# Designing a nanobody against PspAA

The target is the PspA-associated protein PspAA from Nocardia.

Target sequence: MIIRIDGEGRYRVTAREIAELDTLDAQLLDVADTDDDAAFTDILDRMRDTVRRGGAAVPGTEQVADDLVLPSVDTAPSEIRAILQDEGLISGN

Starting nanobody, numbered sequentially rather than by an antibody scheme: QVQLVETGGGLVQPGGSLRLSCTASGFTLDTYIITWYRQAPGKQRELVAVISADGGNTNYTDSVRGRFTISRDNTKNMVYLQMNSLKPEDTAVYYCNVFFRNSWGQGTQVTVSS

Modelled complex:
């Protein structure tokens, strides 16, 4: 399973990371209906950290497709909230 | 709203096999990562298996690796969980889920009992 952190790199993850990301996504959706941008951003940072710590970095020379894309740290919370309401955070490419 | 439907659950003896199916009404699954979870009475829901959108990548929790196989047929809008060598500890309600859409079905009961 290949997860790209947009603007950073790609990681190979296992079912363990996927289960953690599902838990964090449920928390993200709970706060998405609020104005609490700090909580929203914190949960997204924890998603990225889950991938960084649990995943194996994919070398830039390896030709593999992304299965999932997490938003860049530079993407505004309002933009991410709009994506969540329309199609879910990471339907992929 | 996405509505997922799980089928194929039942009562089987230890060592038996079942094939679970998952589909969505009015929603195409082929661009999404699909997961199977299970929940036994009094326990937290746990991930069982995950499959990439094109079906090329799969992963499993350790307790089912080598016994369960997740697959998909995107032409039929279906995702499957083949469960072989079933054990009493596999007894649970099984759910499919669209990853990062928080879309769950009602689940299907699997009971493994001698």
């Amino acid at each position: 399973m290949i997860i790209r952190i947009d603007g950073e790199g790609r990681y190979r993850v296992t079912a363990r990371e996927i289960a953690e990301l599902d838990t964090l996504d449920a928390q993200l959706l709970d706060v998405a209906d609020t104005d609490d941008d700090a909580a929203f951003t914190d949960i997204l940072d924890r998603m990225r950290d889950t991938v960084r710590r649990g995943g194996a970095a994919v070398p830039g020379t390896e030709q593999v497709a992304d299965d999932l894309v997490l938003p860049s740290v530079d993407t505004a919370p309002s933009e991410i909230r709009a994506i969540l309401q329309d199609e879910g955070l990471i339907s992929g490419n | 709203q996405v509505q997922l439907v799980e089928t194929g659950g039942g009562l089987v003896q230890p060592g038996g096999s079942l094939r679970l199916s998952c589909t969505a009404s009015g929603f195409t699954l082929d661009t999404y990562i699909i997961t199977w979870y299970r929940q036994a009475p009094g326990k937290q829901r746990e991930l069982v298996a995950v499959i990439s959108a094109d079906g090329g990548n799969t992963n499993y929790t350790d307790s089912v690796r080598g016994r369960f196989t997740i697959s998909r047929d995107n032409t039929k809008n279906m995702v499957y969980l083949q469960m072989n060598s079933l054990k009493p500890e596999d007894t649970a309600v099984y759910y499919c889920n669209v990853f990062f859409r928080n879309s769950w079905g009602q689940g299907t009961q699997v009971t493994v009992s001698s």

All structures and outcomes here are computed from models of the binding interface, and none is measured.

## CDR3 and the acidic helix

The first mutant is L29I+N102H. The binder's L29, in CDR1, has no consistent contact with the target, while N102, in CDR3, rests against the target's own L29. The pair is computed to be strongly favorable and becomes the running best.

H102 lies along a target helix at D22, D25 and A26, hydrogen bonding to D25 and the backbone of A26, and the binder's F100 gains contact with D22. I29 stays out of the interface. Histidine is therefore the likelier contributor, plausibly because its ring offers this acidic surface both a flat face and hydrogen bonding, although the swaps are not tested apart.

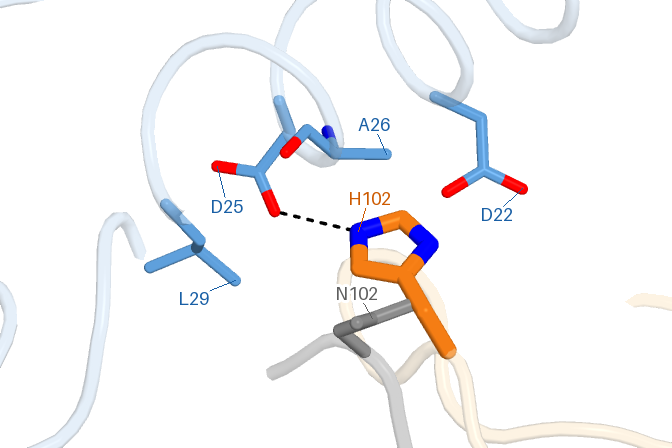
N102H beside target D22, D25, A26 and L29, with the old side chain gray, the new one orange and target residues blue. Each close-up shows one of several predicted models, with close polar atoms joined by dashes; the text goes by what most predictions agree on, which may be fewer bonds.

Next comes Y32L+F99E. In the running best, Y32 has no regular target partner, and F99 sits against target I18 and D22. The mutant comes out far behind in the prediction and is dropped. It cannot be placed reliably on the target, so there are no new contacts to read. A reasonable guess is that glutamate is poorly suited to a site between a hydrophobic isoleucine and another negative charge.

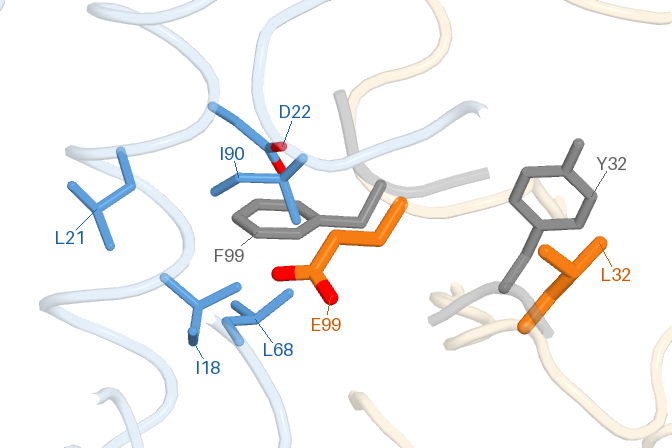
F99E and Y32L with target I18, L21, D22, L68 and I90.

Y32K+I34M changes two CDR1 residues that both lack a lasting contact with the target. It scores above the running best, and both swaps are carried forward. K32 only grazes target I90, and M34 finds no partner, so the contacts do not explain the gain.

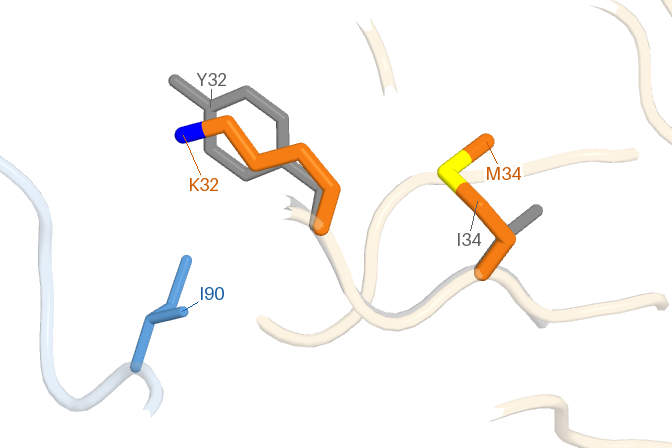
Y32K and I34M with target I90.

## The surface around target M1, I18 and D22

T31E+I33Q+V50P+F99V spans all three CDRs. T31 has no regular partner, I33 lies against target M1 and D67, V50 against M1 and I18, and F99 against I18 and D22. The combination is predicted to be strongly deleterious.

The binder shifts. E31 reaches target M1 and bonds to its backbone, but Q33 and P50 lose touch with the target, and V99 merely brushes D22 and I90. The hydrogen bonds from binder N57 to target D67 and from binder N59 to the target's A15 backbone also go. Stripping several hydrophobic contacts at once probably costs more than E31 returns.

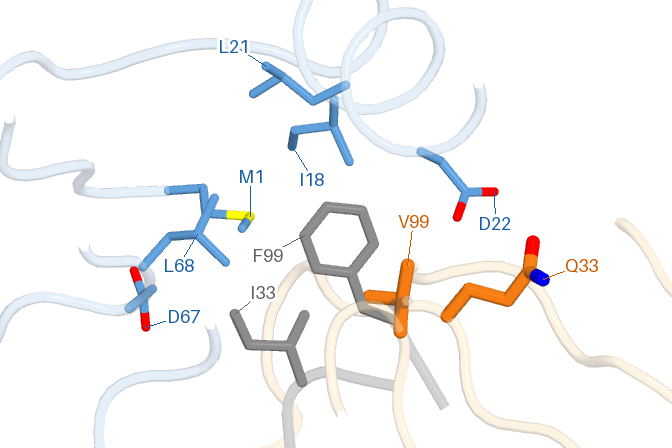
F99V and I33Q with target M1, I18, L21, D22, D67 and L68.

F99M+F100Y replaces the adjacent phenylalanines of CDR3. F99 touches target I18 and D22, while F100 covers L21, D22, D25, M47 and L68 and bonds to D22 through its own backbone. This mutant scores far below the running best.

M99 meets target I18 and L68. Y100 keeps most of the old contacts, trading M47 for I90, but binder I33 leaves target M1 and H102 no longer rests on D25. The added hydroxyl may sit awkwardly in a partly hydrophobic site, and the flexible methionine may share the blame.

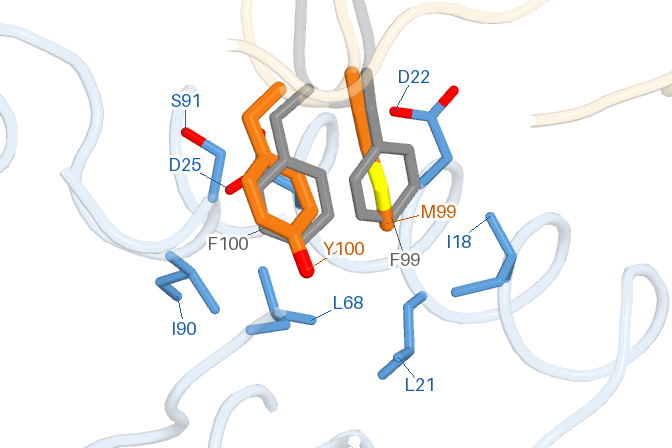
F100Y and F99M with target I18, L21, D22, D25, L68, I90 and S91.

In K32L+I33V+S52V+H102R, the outgoing K32 grazes target I90, I33 touches M1 and D67, S52 touches M1, and H102 holds the helix at D22, D25 and A26. The result is computed to be highly unfavorable.

R102 forms salt bridges with target D22 and D25, V33 meets D67 and L68, V52 meets M1 and D67, and L32 skims S91. However, the binder moves, pulling its L47 off target A15 and A19 and its V50 off I18. The new charge pairs apparently do not compensate for the hydrophobic contact lost elsewhere.

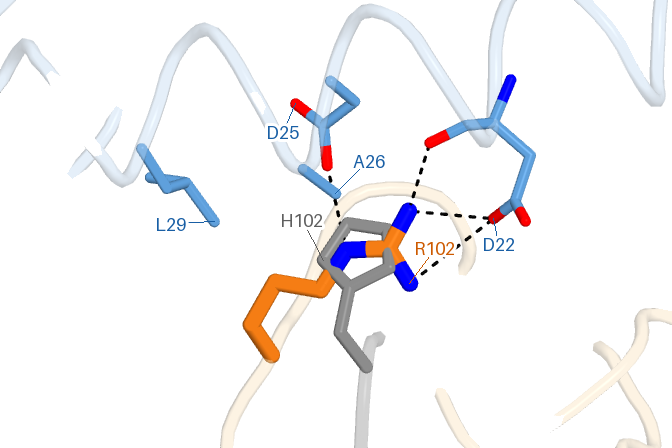
H102R with target D22, D25, A26 and L29.

## The side chains of CDR3

S52G+F100E alters the serine next to target M1 and the ring that spans L21, D22, D25, M47 and L68. It comes out behind in the prediction. G52 makes only faint contact with M1 and D67. E100 keeps the backbone bond to D22 and adds one to the backbone of target L89, but it gives up L21, M47 and L68 and brings its negative charge close to D25. Both repulsion and lost hydrophobic contact are likely costs.

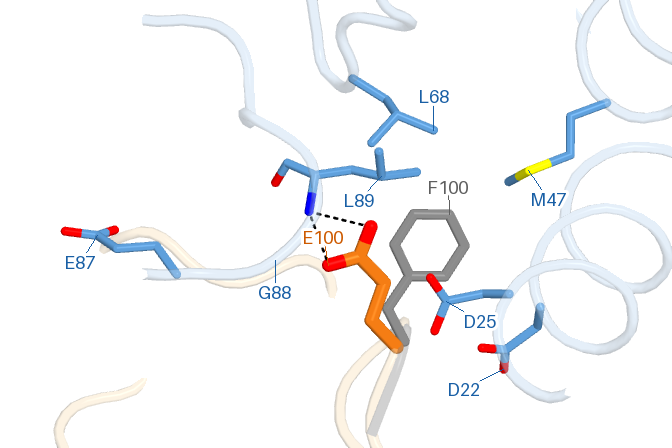
F100E with target D22, D25, M47, L68, E87, G88 and L89.

I33F+H102G changes the residue lying on target M1 and D67 together with the histidine bonded to D25 and A26. The prediction puts it far behind the running best. In a shifted pose, F33 meets D67 and L68, G102 hardly reaches target L29 and L89, and the binder's F99 slides from I18 and D22 to L21 and D25. Glycine has no side chain to hold the helix, and the bulkier residue at 33 may add to the displacement.

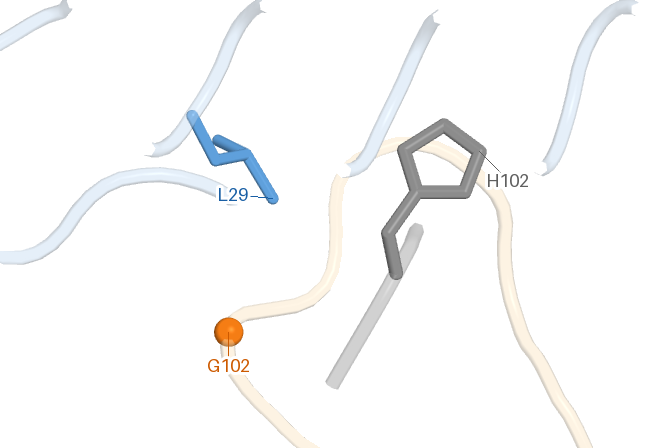
H102G with target L29, the old binder being laid onto the new pose.

F99M+H102S revisits the phenylalanine on target I18 and D22 and the histidine on D22, D25 and A26. It is predicted to be deleterious. M99 touches I18 and L21, while S102 makes no lasting contact. Serine can hydrogen bond, but it seems too short to reach the histidine's partners.

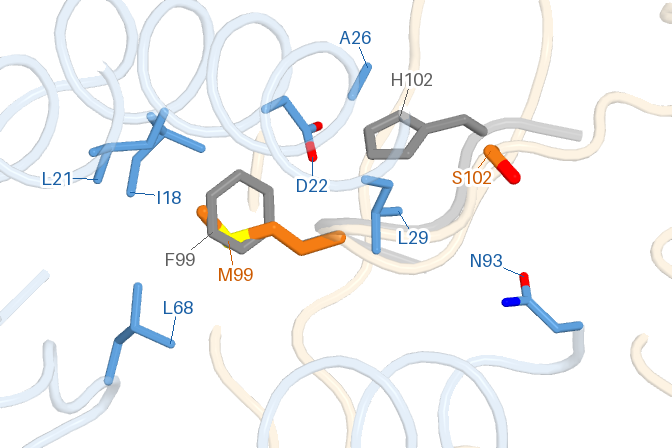
F99M and H102S with target I18, L21, D22, A26, L29, L68 and N93.

In I51V+H102W, the old I51 just brushes target M1, and H102 again starts on the acidic helix. The pair scores far below the running best. V51 behaves much as isoleucine does, but W102 finds no stable partner, the pose shifts, and the binder's F100 no longer rests on target D22. An aromatic ring alone appears insufficient at 102, where histidine's size and the placement of its nitrogens probably both matter.

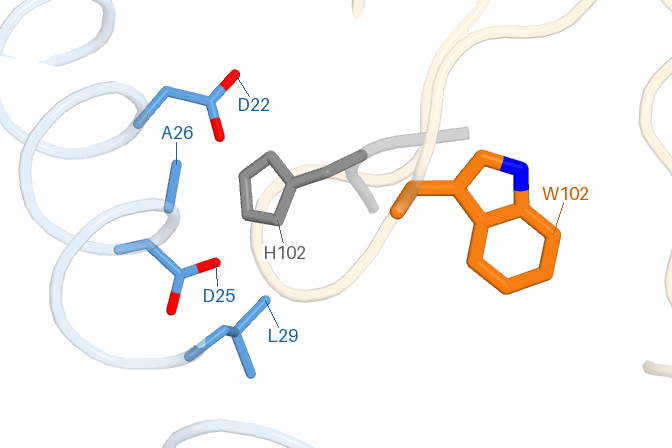
H102W with target D22, D25, A26 and L29.

I29L+K32Y+M34T+F99A combines three CDR1 positions, of which only K32 even grazes the target, with the ring on target I18 and D22. It is computed to be strongly unfavorable. None of the new CDR1 residues engages the target, and A99 retains just a trace of contact with D22. Binder L47 also loses target I18, and F100 loses M47. Alanine probably leaves the space beside I18 unfilled, though effects on the shape of CDR1 cannot be excluded.

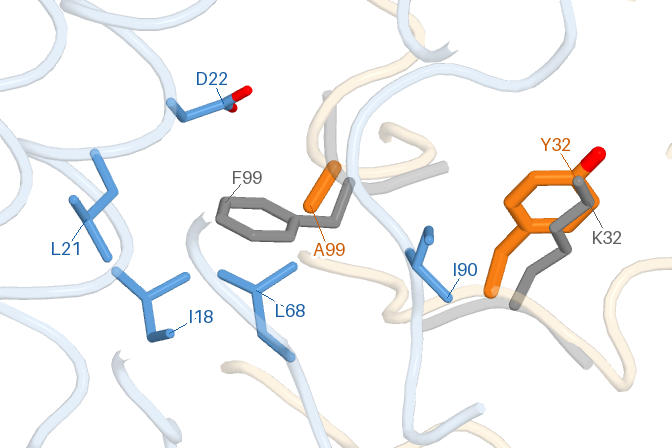
F99A and K32Y with target I18, L21, D22, L68 and I90.

## The target helix and its neighboring loops

N59V+H102N involves two hydrogen-bonding side chains. N59 lies against target T14 and A15 and bonds to the A15 backbone, while H102 bonds to D25 and the A26 backbone. This mutant comes out far behind in the prediction.

V59 touches T14, A15 and I18, and N102 touches only A26, with neither making a hydrogen bond. Those missing bonds are the likely cost. Since the binder still carries I29, the result fits the idea that histidine drives the first gain, although N59V clouds the comparison.

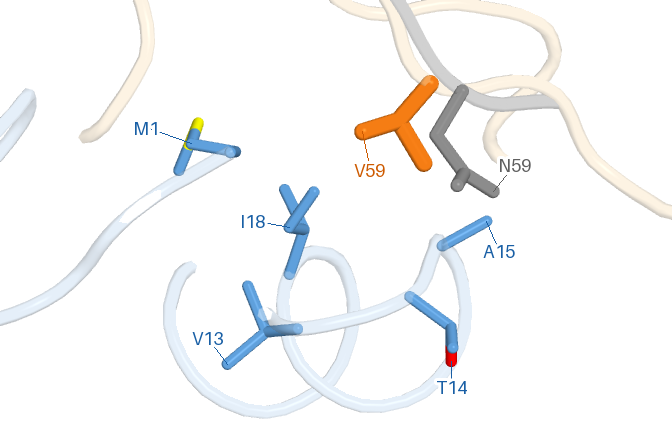
N59V with target M1, V13, T14, A15 and I18.

T31A+F100S pairs a threonine that has no regular partner with the ring lying across target L21, D22, D25, M47 and L68. It scores below the running best. A31 skims target N93. S100 keeps the backbone bond to D22 and adds a hydrogen bond to D25, but the ring's broad contact is gone. As with glutamate, a new polar bond seems a poor exchange for that surface.

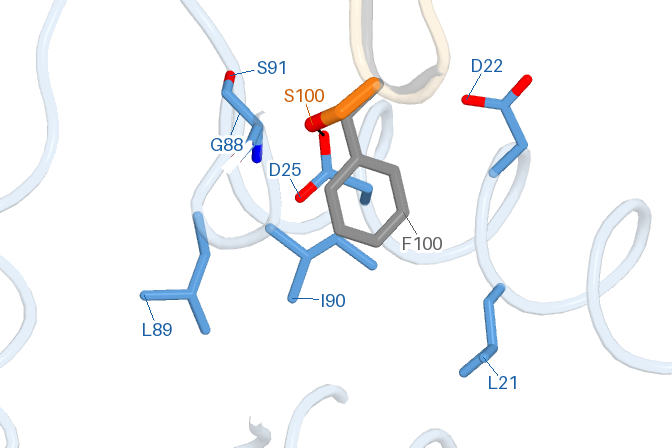
F100S with target L21, D22, D25, G88, L89, I90 and S91.

In D30S+I33R+D54N+F99L, neither outgoing aspartate has a consistent target contact, I33 lies on target M1 and D67, and F99 lies on I18 and D22. The set is predicted to be beneficial and becomes the running best.

R33 forms a salt bridge with target E87 and hydrogen bonds to the backbones of D67 and E87. L99 preserves contact with both I18 and D22. Binder V50 and S52 leave target M1, while N59 now bonds to the backbones of M1 and V13 and touches I18. Arginine's reach and charge plausibly help, as may removing two negative charges from a binder facing an acidic target. No single swap can be given the credit.

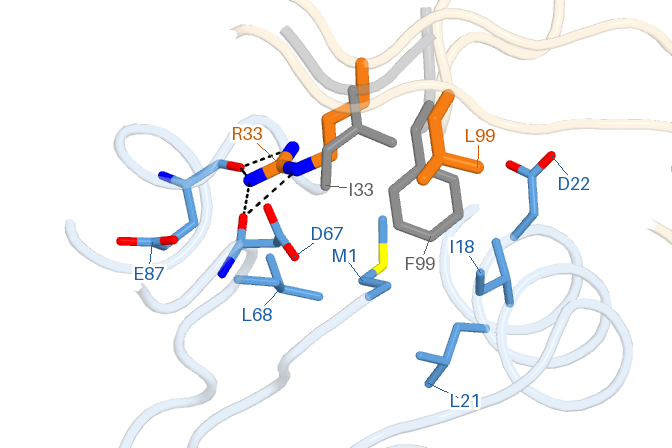
F99L and I33R with target M1, I18, L21, D22, D67, L68 and E87.

V50T+F100Y introduces a hydroxyl at each of two positions. V50 now touches target I18, and F100 covers L21, D22, D25, L68 and L89. The mutant is computed to be highly unfavorable against the new running best. No dependable arrangement of the complex emerges, so contacts offer no explanation. Burying polar groups against hydrophobic residues is a possible cause, consistent with the earlier mutant containing F100Y.

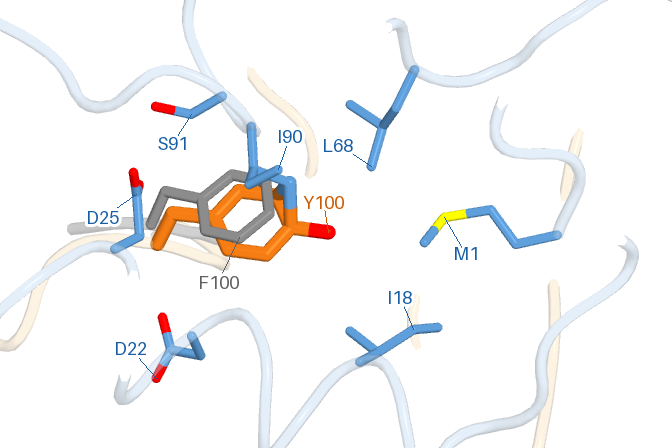
F100Y with target M1, I18, D22, D25, L68, I90 and S91.

R33M+F100L+R101Y+S103T changes the arginine bonded to target D67 and E87 and the same broadly contacting ring. Of the other two residues, R101 brushes target D22 and N93, and S103 hydrogen bonds to N93. The mutant scores far below the running best.

The pose shifts, with M33 on target M1 and D67, L100 on only D22 and D25, Y101 on L89, and T103 without a partner. Binder N59 loses its bonds to the target backbone. The loss of polar anchors and the smaller footprint at 100 probably both contribute.

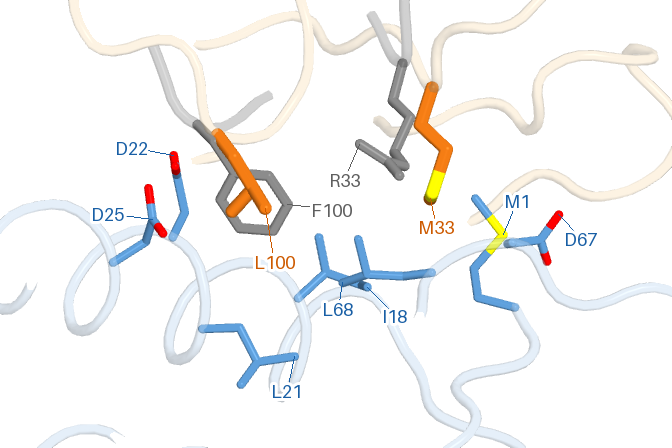
F100L and R33M with target M1, I18, L21, D22, D25, D67 and L68.

## The whole interface

The best design overall carries L29I+D30S+Y32K+I33R+I34M+D54N+F99L+N102H. It comes out far ahead of the starting nanobody in the prediction, and its interface is modelled with confidence.

Final sequence: QVQLVETGGGLVQPGGSLRLSCTASGFTISTKRMTWYRQAPGKQRELVAVISANGGNTNYTDSVRGRFTISRDNTKNMVYLQMNSLKPEDTAVYYCNVLFRHSWGQGTQVTVSS

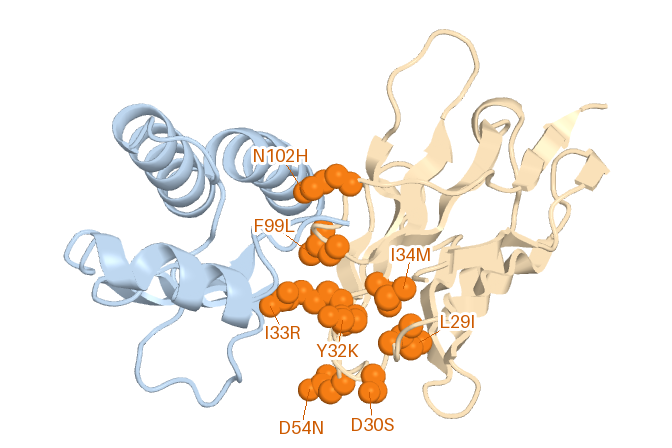
The final complex, with the target pale blue, the binder pale orange and the side chains that differ from the start as orange spheres.

The predictions favor a binder that covers the target helix from A15 to A26 with hydrophobic surface and well-placed hydrogen bonds. In CDR3, that means histidine at 102 for target D25 and A26, phenylalanine at 100 for the patch around L21 and L68, and leucine or phenylalanine at 99 for I18 and D22. Binder L47 and V50 supply further hydrophobic cover for target I18.

Around this core, the favored design has arginine at 33 reaching target E87 and the D67 backbone, and asparagine at 59 bonding to the backbones of M1 and V13. Binder Y37 and S103 add hydrogen bonds to target D22 and N93, respectively.

The predictions disfavor mutants with small residues or methionine at 99, acidic residues at 99 or 100, hydroxyls at 50 or 100, or any of the tested replacements for F100 and H102. Because the swaps always come in groups, these preferences are inferred from recurring patterns. Across them, a new salt bridge or hydrogen bond is not expected to pay when it comes at the expense of the hydrophobic contacts along the helix.